Scientist: How does a nanobody grip a site where charged and polar helical residues lie beside a largely hydrophobic strand? That is the problem posed by this YCII-related domain-containing protein.

The target sequence is: MLFAIARRDKPGMAEKRVELLGAHAEYQKGFMDRITFGGGLVADGTDVENFVYGPDGIREVTGNILILDVPNRADAEAFHANDPYTLGGIFELAIIEPFLQRVPPITSE

The starting nanobody is: QVQLQESGGGLVQAGGSLRLSCAASGFTVSDYTMGWYRQAPGKEREFVAWINTDGSTLYADSVKGRFTISRDNAKNTVYLQMNSLKPEDTAVYYCARAETVRGVFSWYWGQGTQVTVSS

Backbone model:
Amino acid sequence: MLFAIARRDKPGMAEKRVELLGAHAEYQKGFMDRITFGGGLVADGTDVENFVYGPDGIREVTGNILILDVPNRADAEAFHANDPYTLGGIFELAIIEPFLQRVPPITSE
Amino acid sequence: QVQLQESGGGLVQAGGSLRLSCAASGFTVSDYTMGWYRQAPGKEREFVAWINTDGSTLYADSVKGRFTISRDNAKNTVYLQMNSLKPEDTAVYYCARAETVRGVFSWYWGQGTQVTVSS
Repeated sequence: MLFAIARRDKPGMAEKRVELLGAHAEYQKGFMDRITFGGGLVADGTDVENFVYGPDGIREVTGNILILDVPNRADAEAFHANDPYTLGGIFELAIIEPFLQRVPPITSE
Repeated sequence: QVQLQESGGGLVQAGGSLRLSCAASGFTVSDYTMGWYRQAPGKEREFVAWINTDGSTLYADSVKGRFTISRDNAKNTVYLQMNSLKPEDTAVYYCARAETVRGVFSWYWGQGTQVTVSS
């Protein structure tokens, strides 16, 4: 079942994101086969075509959106709750809702 | 009605042990991520430990190896066994349940129980 998870940082979290980047990346490795879409939120004017994910690039990211395939809401809540970014207090808002994908259409056999 | 009742806090000497209990009503503890946060005076509330629906556990680095979270589904209760206590563990300990309210993630908090570790 798909869940949309959308998160916005508190102001001034750039250095904390850099500090926690390694832990967050390691955590997310265990979910890569269940994340169908995801990405970081950046300011208008960010050079997204040449963006490099590293300590300097991570300072530009102020939230994220992802689509997670888990059995139920409690598993989606646990995914968010266990994230080292969440544990580090980065987010001021996290929205978790069931997601009805229309574009692209979900193909079945 | 959802309720969380913490107990087991108190005054203990450094190096000692306490077991906190969180008795839940209005829901089944094994259906949710449940856990413990703590708040020392003048500090933000911080993560301590939790237990997921599948029984997997996660601990803050500062308590790993000293604290153990568990649950008893028959009593609908979550426990925090705290060993080798240090003065810096002094805080109000809150039982918590993960939830969403109108699509927004939040924690449902208990009332808290005071743990004081004397040197």

Colleague: All structures and binding effects here are computed, not measured. Numbering is sequential along each chain, rather than by an antibody scheme. The nanobody's CDR2 loop meets the helical surface, while CDR3 spans helix and strand.

Scientist: What do Thr33→Ile in CDR1 and Thr100→Tyr in CDR3 do?

Colleague: Predicted affinity is lower than for the parent, meaning the best design so far. Binder Thr33 only grazes target Ala78, but Thr100 hydrogen-bonds to target Arg73 and Glu77 and rests against Ile96. Tyrosine may be too bulky there, though this design has no reliable bound model.

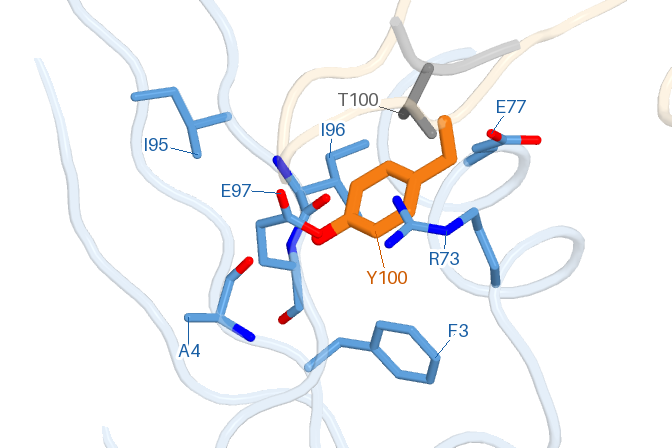
Thr100→Tyr is overlaid on the parent's pose near target Arg73, Glu77 and Ile96, with the old side chain gray, the new orange and target residues blue. Throughout, dashed lines are the polar contacts of just the one model drawn; the text follows the consensus of the predictions, so the two can differ.

Scientist: And Asp31→Glu in CDR1 with Gly103→Arg in CDR3?

Colleague: They are predicted to weaken binding. The parent's Gly103 backbone hydrogen-bonds to target Ile96 and Glu97. Arginine might hinder that close approach, but the new contacts are uncertain, and binder Asp31, at the fringe of target Ala74, could also matter.

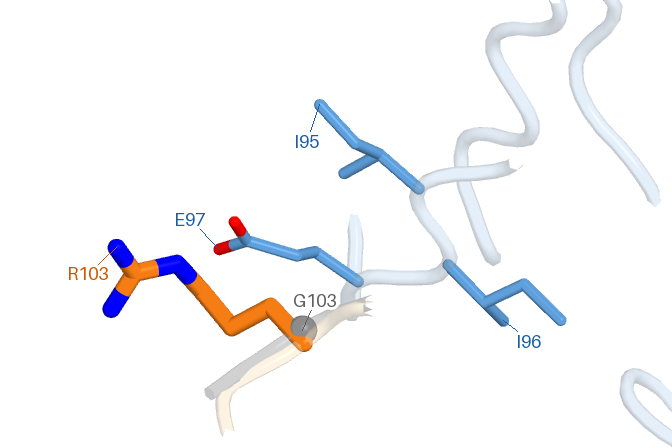
Gly103→Arg is shown with target Ile95, Ile96 and Glu97.

Scientist: What about Thr100→Ser and Arg102→Gly, both in CDR3?

Colleague: The pair is predicted to be damaging, with no clear binding geometry. Serine keeps the hydroxyl but lacks the methyl that may help Thr100 pack. Binder Arg102 hardly contacts target Glu97, although glycine could loosen the loop.

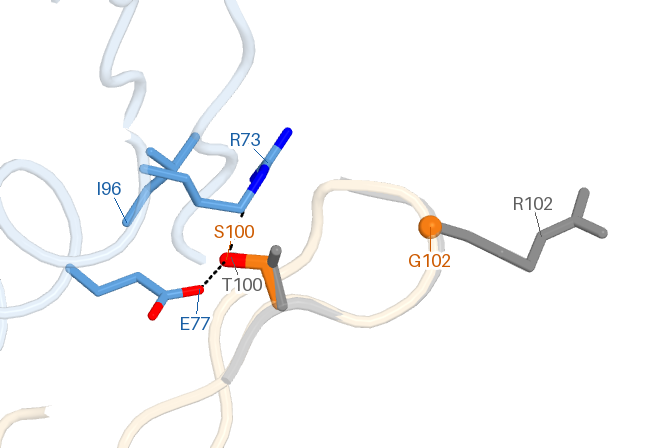
Thr100→Ser and Arg102→Gly appear with target Arg73, Glu77 and Ile96.

Scientist: Suppose CDR3 takes Gly103→Glu and Val104→Ile.

Colleague: Predicted affinity is lower. The parent's Val104 lies against target Leu93, and isoleucine is similarly hydrophobic, whereas the new glutamate could repel target Glu97. Without a dependable pose, neither replacement can be singled out.

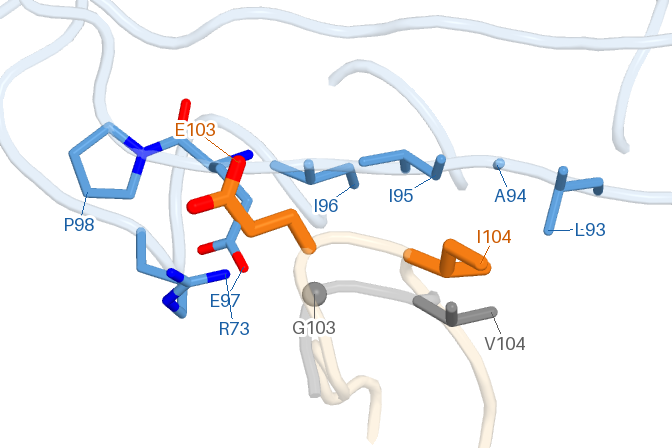
Gly103→Glu and Val104→Ile are overlaid on the parent's pose along target Leu93 to Pro98.

Scientist: How about Glu99→Asp with Thr100→Ser?

Colleague: This design is predicted to weaken binding, and its placement is unresolved. Binder Glu99 only brushes target Glu77, and aspartate keeps its charge. Serine may again cost packing against target Glu77 and Ile96.

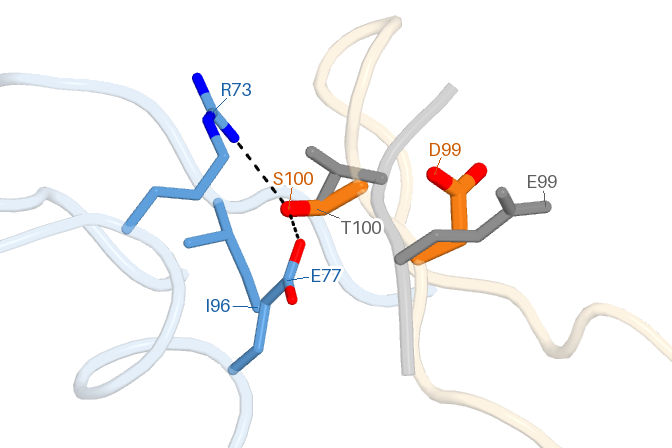
Glu99→Asp and Thr100→Ser appear with target Arg73, Glu77 and Ile96.

Scientist: And Glu99→Gly alone?

Colleague: Predicted affinity is higher, and this design becomes the parent. Glycine also only brushes target Glu77, so contacts do not explain the gain. It may relieve repulsion between the two acids or let CDR3 bend more easily.

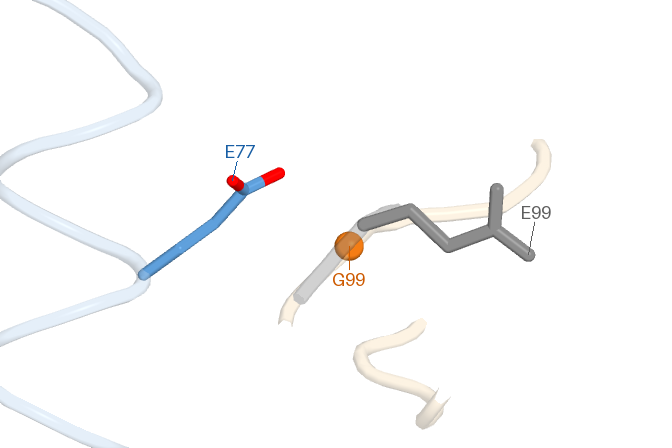
Glu99→Gly is shown with target Glu77.

Scientist: What does Asp31→Met do in CDR1?

Colleague: It is predicted to be severely damaging, leaving no trustworthy pose. Binder Asp31's marginal contact with target Ala74 cannot account for that. Perhaps a polar side chain better suits this loop position.

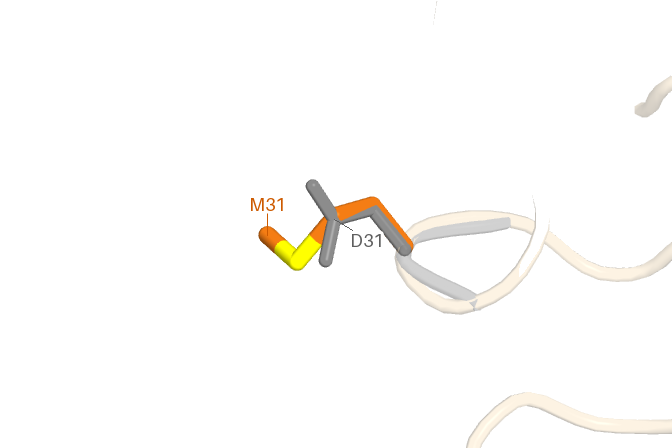
Asp31→Met is overlaid on the parent's pose, with no target residue close enough to draw.

Scientist: And Val104→Trp in CDR3?

Colleague: That replacement is predicted to weaken binding. Valine packs against target Leu93, while tryptophan's position is uncertain. Its fused rings may fit poorly in this parent's loop.

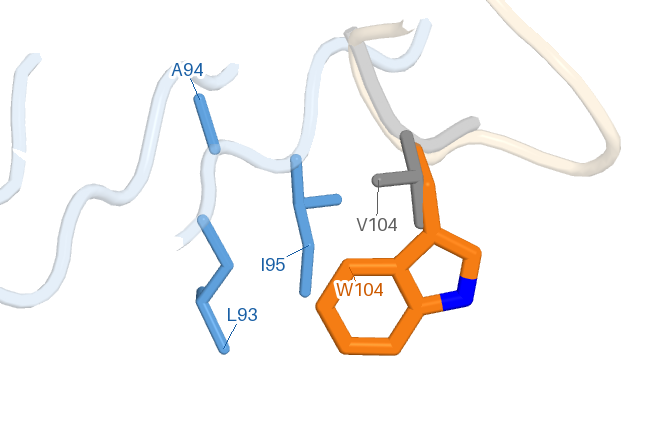
Val104→Trp is shown with target Leu93, Ala94 and Ile95.

Scientist: What follows from Leu58→Trp in CDR2 with Gly99→Asp?

Colleague: Predicted affinity is much lower, with no settled bound arrangement. Tryptophan could crowd the spot where binder Leu58 meets target Leu87, and aspartate returns a negative charge near target Glu77. Either could contribute.

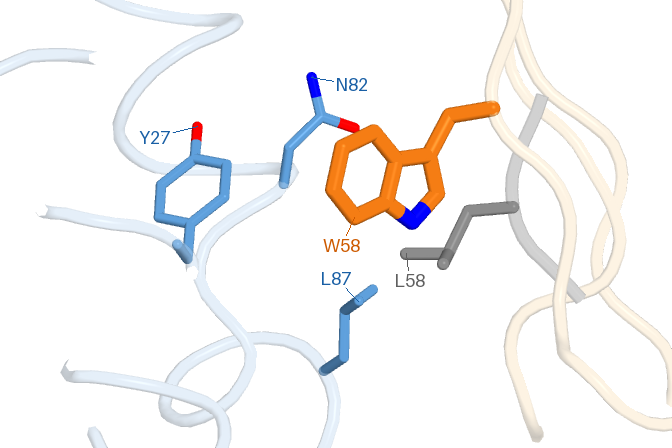
Leu58→Trp is shown with target Tyr27, Asn82 and Leu87.

Scientist: How do Val104→Tyr and Trp107→Pro fare in CDR3?

Colleague: They are predicted to strengthen binding greatly, and both join Gly99 in the new parent. Tyrosine keeps valine's contact with target Leu93 and also reaches Ile95, covering more of the hydrophobic strand. Proline gives up tryptophan's packing against target Ala81 and makes no lasting contact, but may stiffen the loop usefully. The gain belongs to the pair.

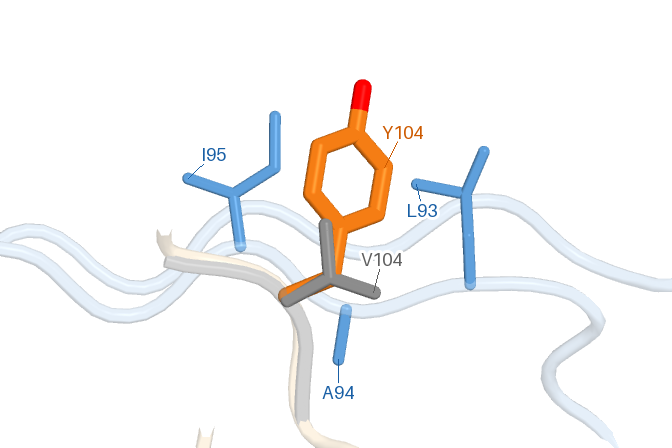
Val104→Tyr is shown with target Leu93, Ala94 and Ile95.

Scientist: What about Tyr32→Val in CDR1 with Thr100→Ala?

Colleague: Predicted affinity is far lower. Alanine cannot make threonine's side-chain hydrogen bonds, and valine removes a ring that skims target Ala74 and Glu77. Both losses might matter, but the complex is too uncertain to tell.

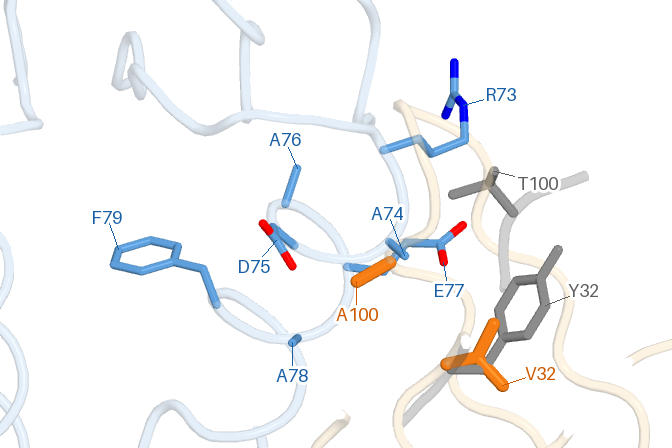
Tyr32→Val and Thr100→Ala are overlaid on the parent's pose near target Arg73, Ala74 and Glu77.

Scientist: And Thr100→Val by itself?

Colleague: It is predicted to weaken binding sharply, and no convincing pose emerges. Valine has nearly threonine's shape, with a methyl in place of the hydroxyl. That suggests the hydrogen bonds to target Arg73 and Glu77 supply something packing alone cannot.

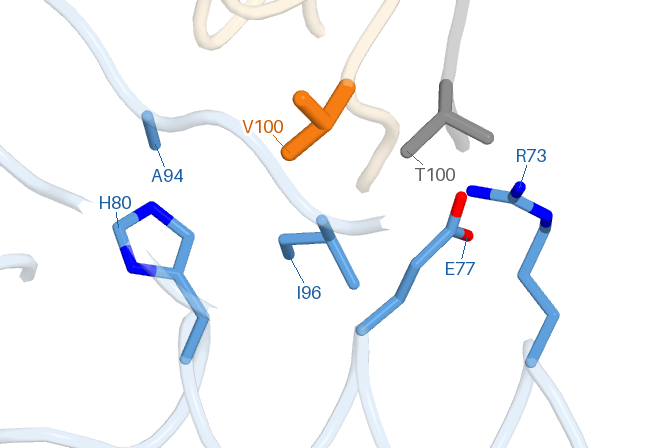
Thr100→Val is shown with target Arg73, Glu77 and Ile96.

Scientist: Suppose Tyr32→Phe accompanies Ala98→Lys in CDR3.

Colleague: The combination is predicted to be very damaging. Both parent residues only skirt target Glu77. Lysine might seem a natural partner for that acid, but no reliable model supports a salt bridge. Its length, or the lost tyrosine hydroxyl, may disturb the loops.

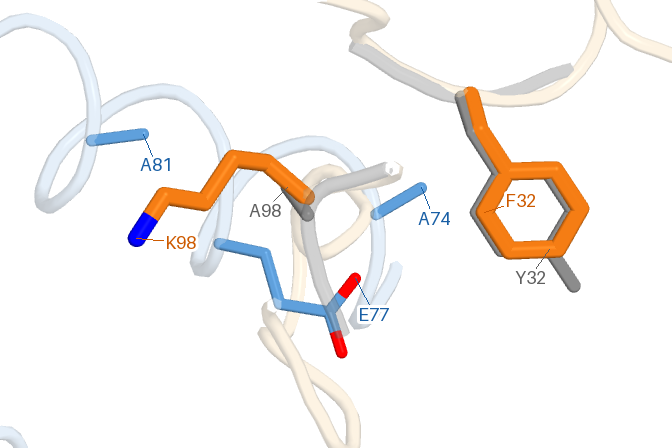
Tyr32→Phe and Ala98→Lys are overlaid on the parent's pose near target Ala74, Glu77 and Ala81.

Scientist: And Gly99→Glu with Thr100→Val?

Colleague: Predicted affinity is much lower, and the new contacts are unclear. The design restores an acid near target Glu77 while removing a hydroxyl that can bond to it. Valine alone already carries a large penalty, so glutamate's share is unknown.

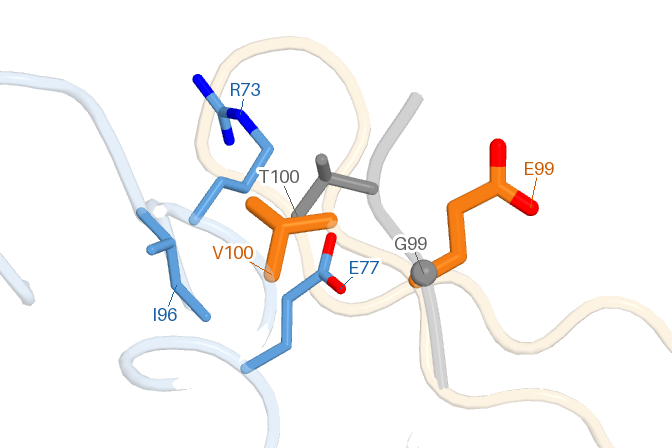
Gly99→Glu and Thr100→Val are overlaid on the parent's pose near target Arg73, Glu77 and Ile96.

Scientist: What does Tyr104→Phe do?

Colleague: It is predicted to be tolerated, with affinity essentially unchanged, so the parent keeps tyrosine. Both rings lie against target Leu93 and Ile95, which suggests the hydroxyl adds little on this nonpolar patch.

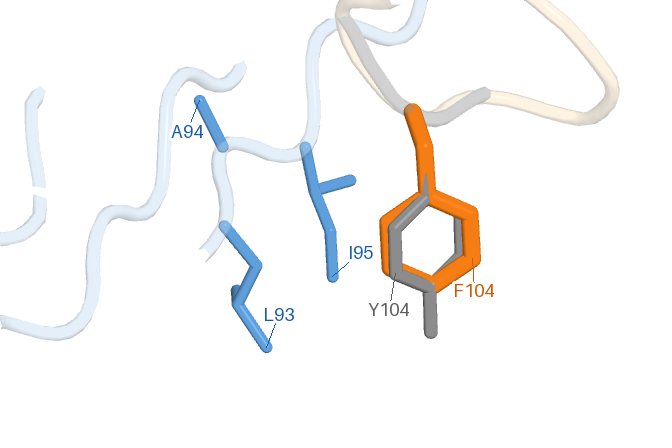
Tyr104→Phe is shown with target Leu93, Ala94 and Ile95.

Scientist: How about Trp50→Phe in CDR2 with Phe105→Leu in CDR3?

Colleague: Together they are predicted to weaken binding greatly. Binder Trp50 packs against target Ala81 and hydrogen-bonds to its backbone, which a phenylalanine ring cannot do. Binder Phe105 nestles among target Glu77, His80, Ala81 and Ile96, a space leucine may underfill. The design has no credible pose to separate these explanations.

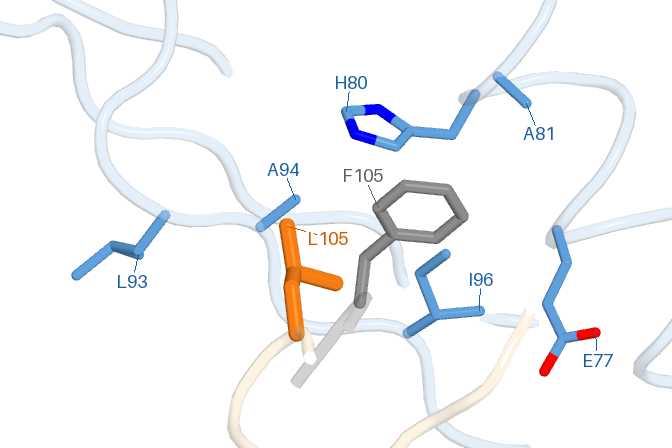
Phe105→Leu is overlaid on the parent's pose among target Glu77, His80, Ala81 and Ile96.

Scientist: And Ala98→Leu alone?

Colleague: Predicted affinity is far lower, with the binding geometry unresolved. Alanine's glancing contact with target Glu77 explains little. Since the lysine design also suffers, this position may lack room for a large side chain.

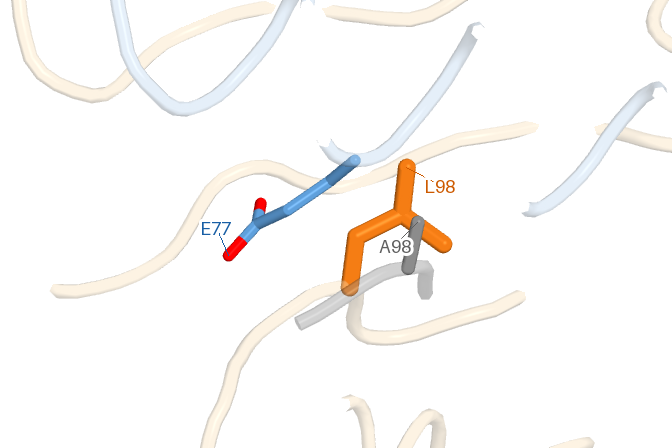
Ala98→Leu is shown with target Glu77.

Scientist: What happens with Gly99→Asn and Gly103→Arg?

Colleague: These replacements are predicted to be highly damaging, and the nanobody cannot be placed reliably. The parent's Gly99 sits near target Glu77, while its Gly103 pairs backbone to backbone with target Ile96. Added side chains may prevent the loop shape that allows this pairing.

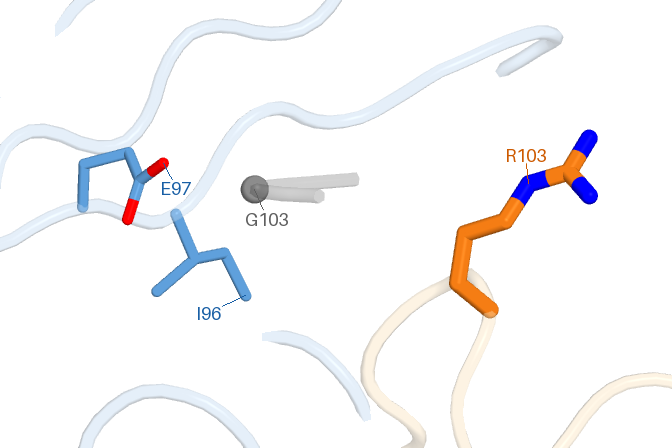
Gly103→Arg is overlaid on the parent's pose beside target Ile96 and Glu97.

Scientist: And Trp50→Met with Gly99→Lys?

Colleague: Predicted affinity is much lower. Methionine lacks the ring and hydrogen-bond donor that tryptophan presents to target Ala81. Lysine could attract target Glu77 but sacrifices glycine's flexibility. With the pose uncertain, the cause remains open.

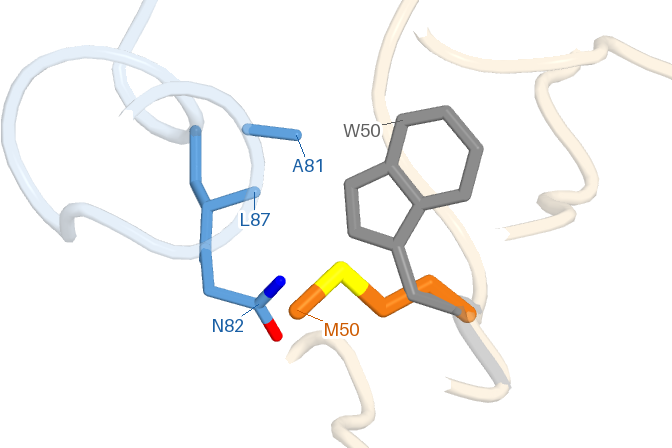
Trp50→Met is overlaid on the parent's pose near target Ala81, Asn82 and Leu87.

Scientist: Which design is best overall?

Colleague: The one carrying Glu99→Gly, Val104→Tyr and Trp107→Pro. Its predicted affinity is far higher than the starting nanobody's, and its interface is modelled with moderate confidence.

Its sequence is: QVQLQESGGGLVQAGGSLRLSCAASGFTVSDYTMGWYRQAPGKEREFVAWINTDGSTLYADSVKGRFTISRDNAKNTVYLQMNSLKPEDTAVYYCARAGTVRGYFSPYWGQGTQVTVSS

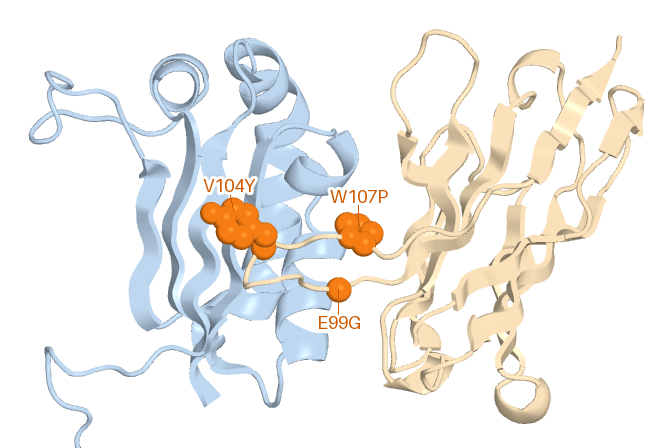
The final complex has the target pale blue, the binder pale orange and side chains that differ from the start as orange spheres.

Scientist: So what does this target want from a binder?

Colleague: The predictions favor a CDR3 that serves both kinds of surface. Binder Thr100 offers a compact hydroxyl-bearing side chain to target Arg73 and Glu77. Binder Gly103 and Phe105 pair with the target backbone at Ile96 and Ala94, and the Phe105 ring packs between helix and strand. Tyrosine or phenylalanine at binder position 104, alongside Pro107, covers target Leu93 and Ile95.

Around this core, binder Trp50 holds target Ala81, and binder Phe47 and Leu58 provide hydrophobic contact with target Leu87. Binder Asn52 hydrogen-bonds to target Asn82, and binder Glu44 forms a salt bridge with target Lys10.

Within the nanobody, the predictions also favor keeping Ala98 and Gly99 small, and avoiding methionine at 31, valine at 100 and, at least alongside Trp107, tryptophan at 104. They lean against replacing Trp50, Gly103 or Phe105 too, though that evidence comes only from paired replacements.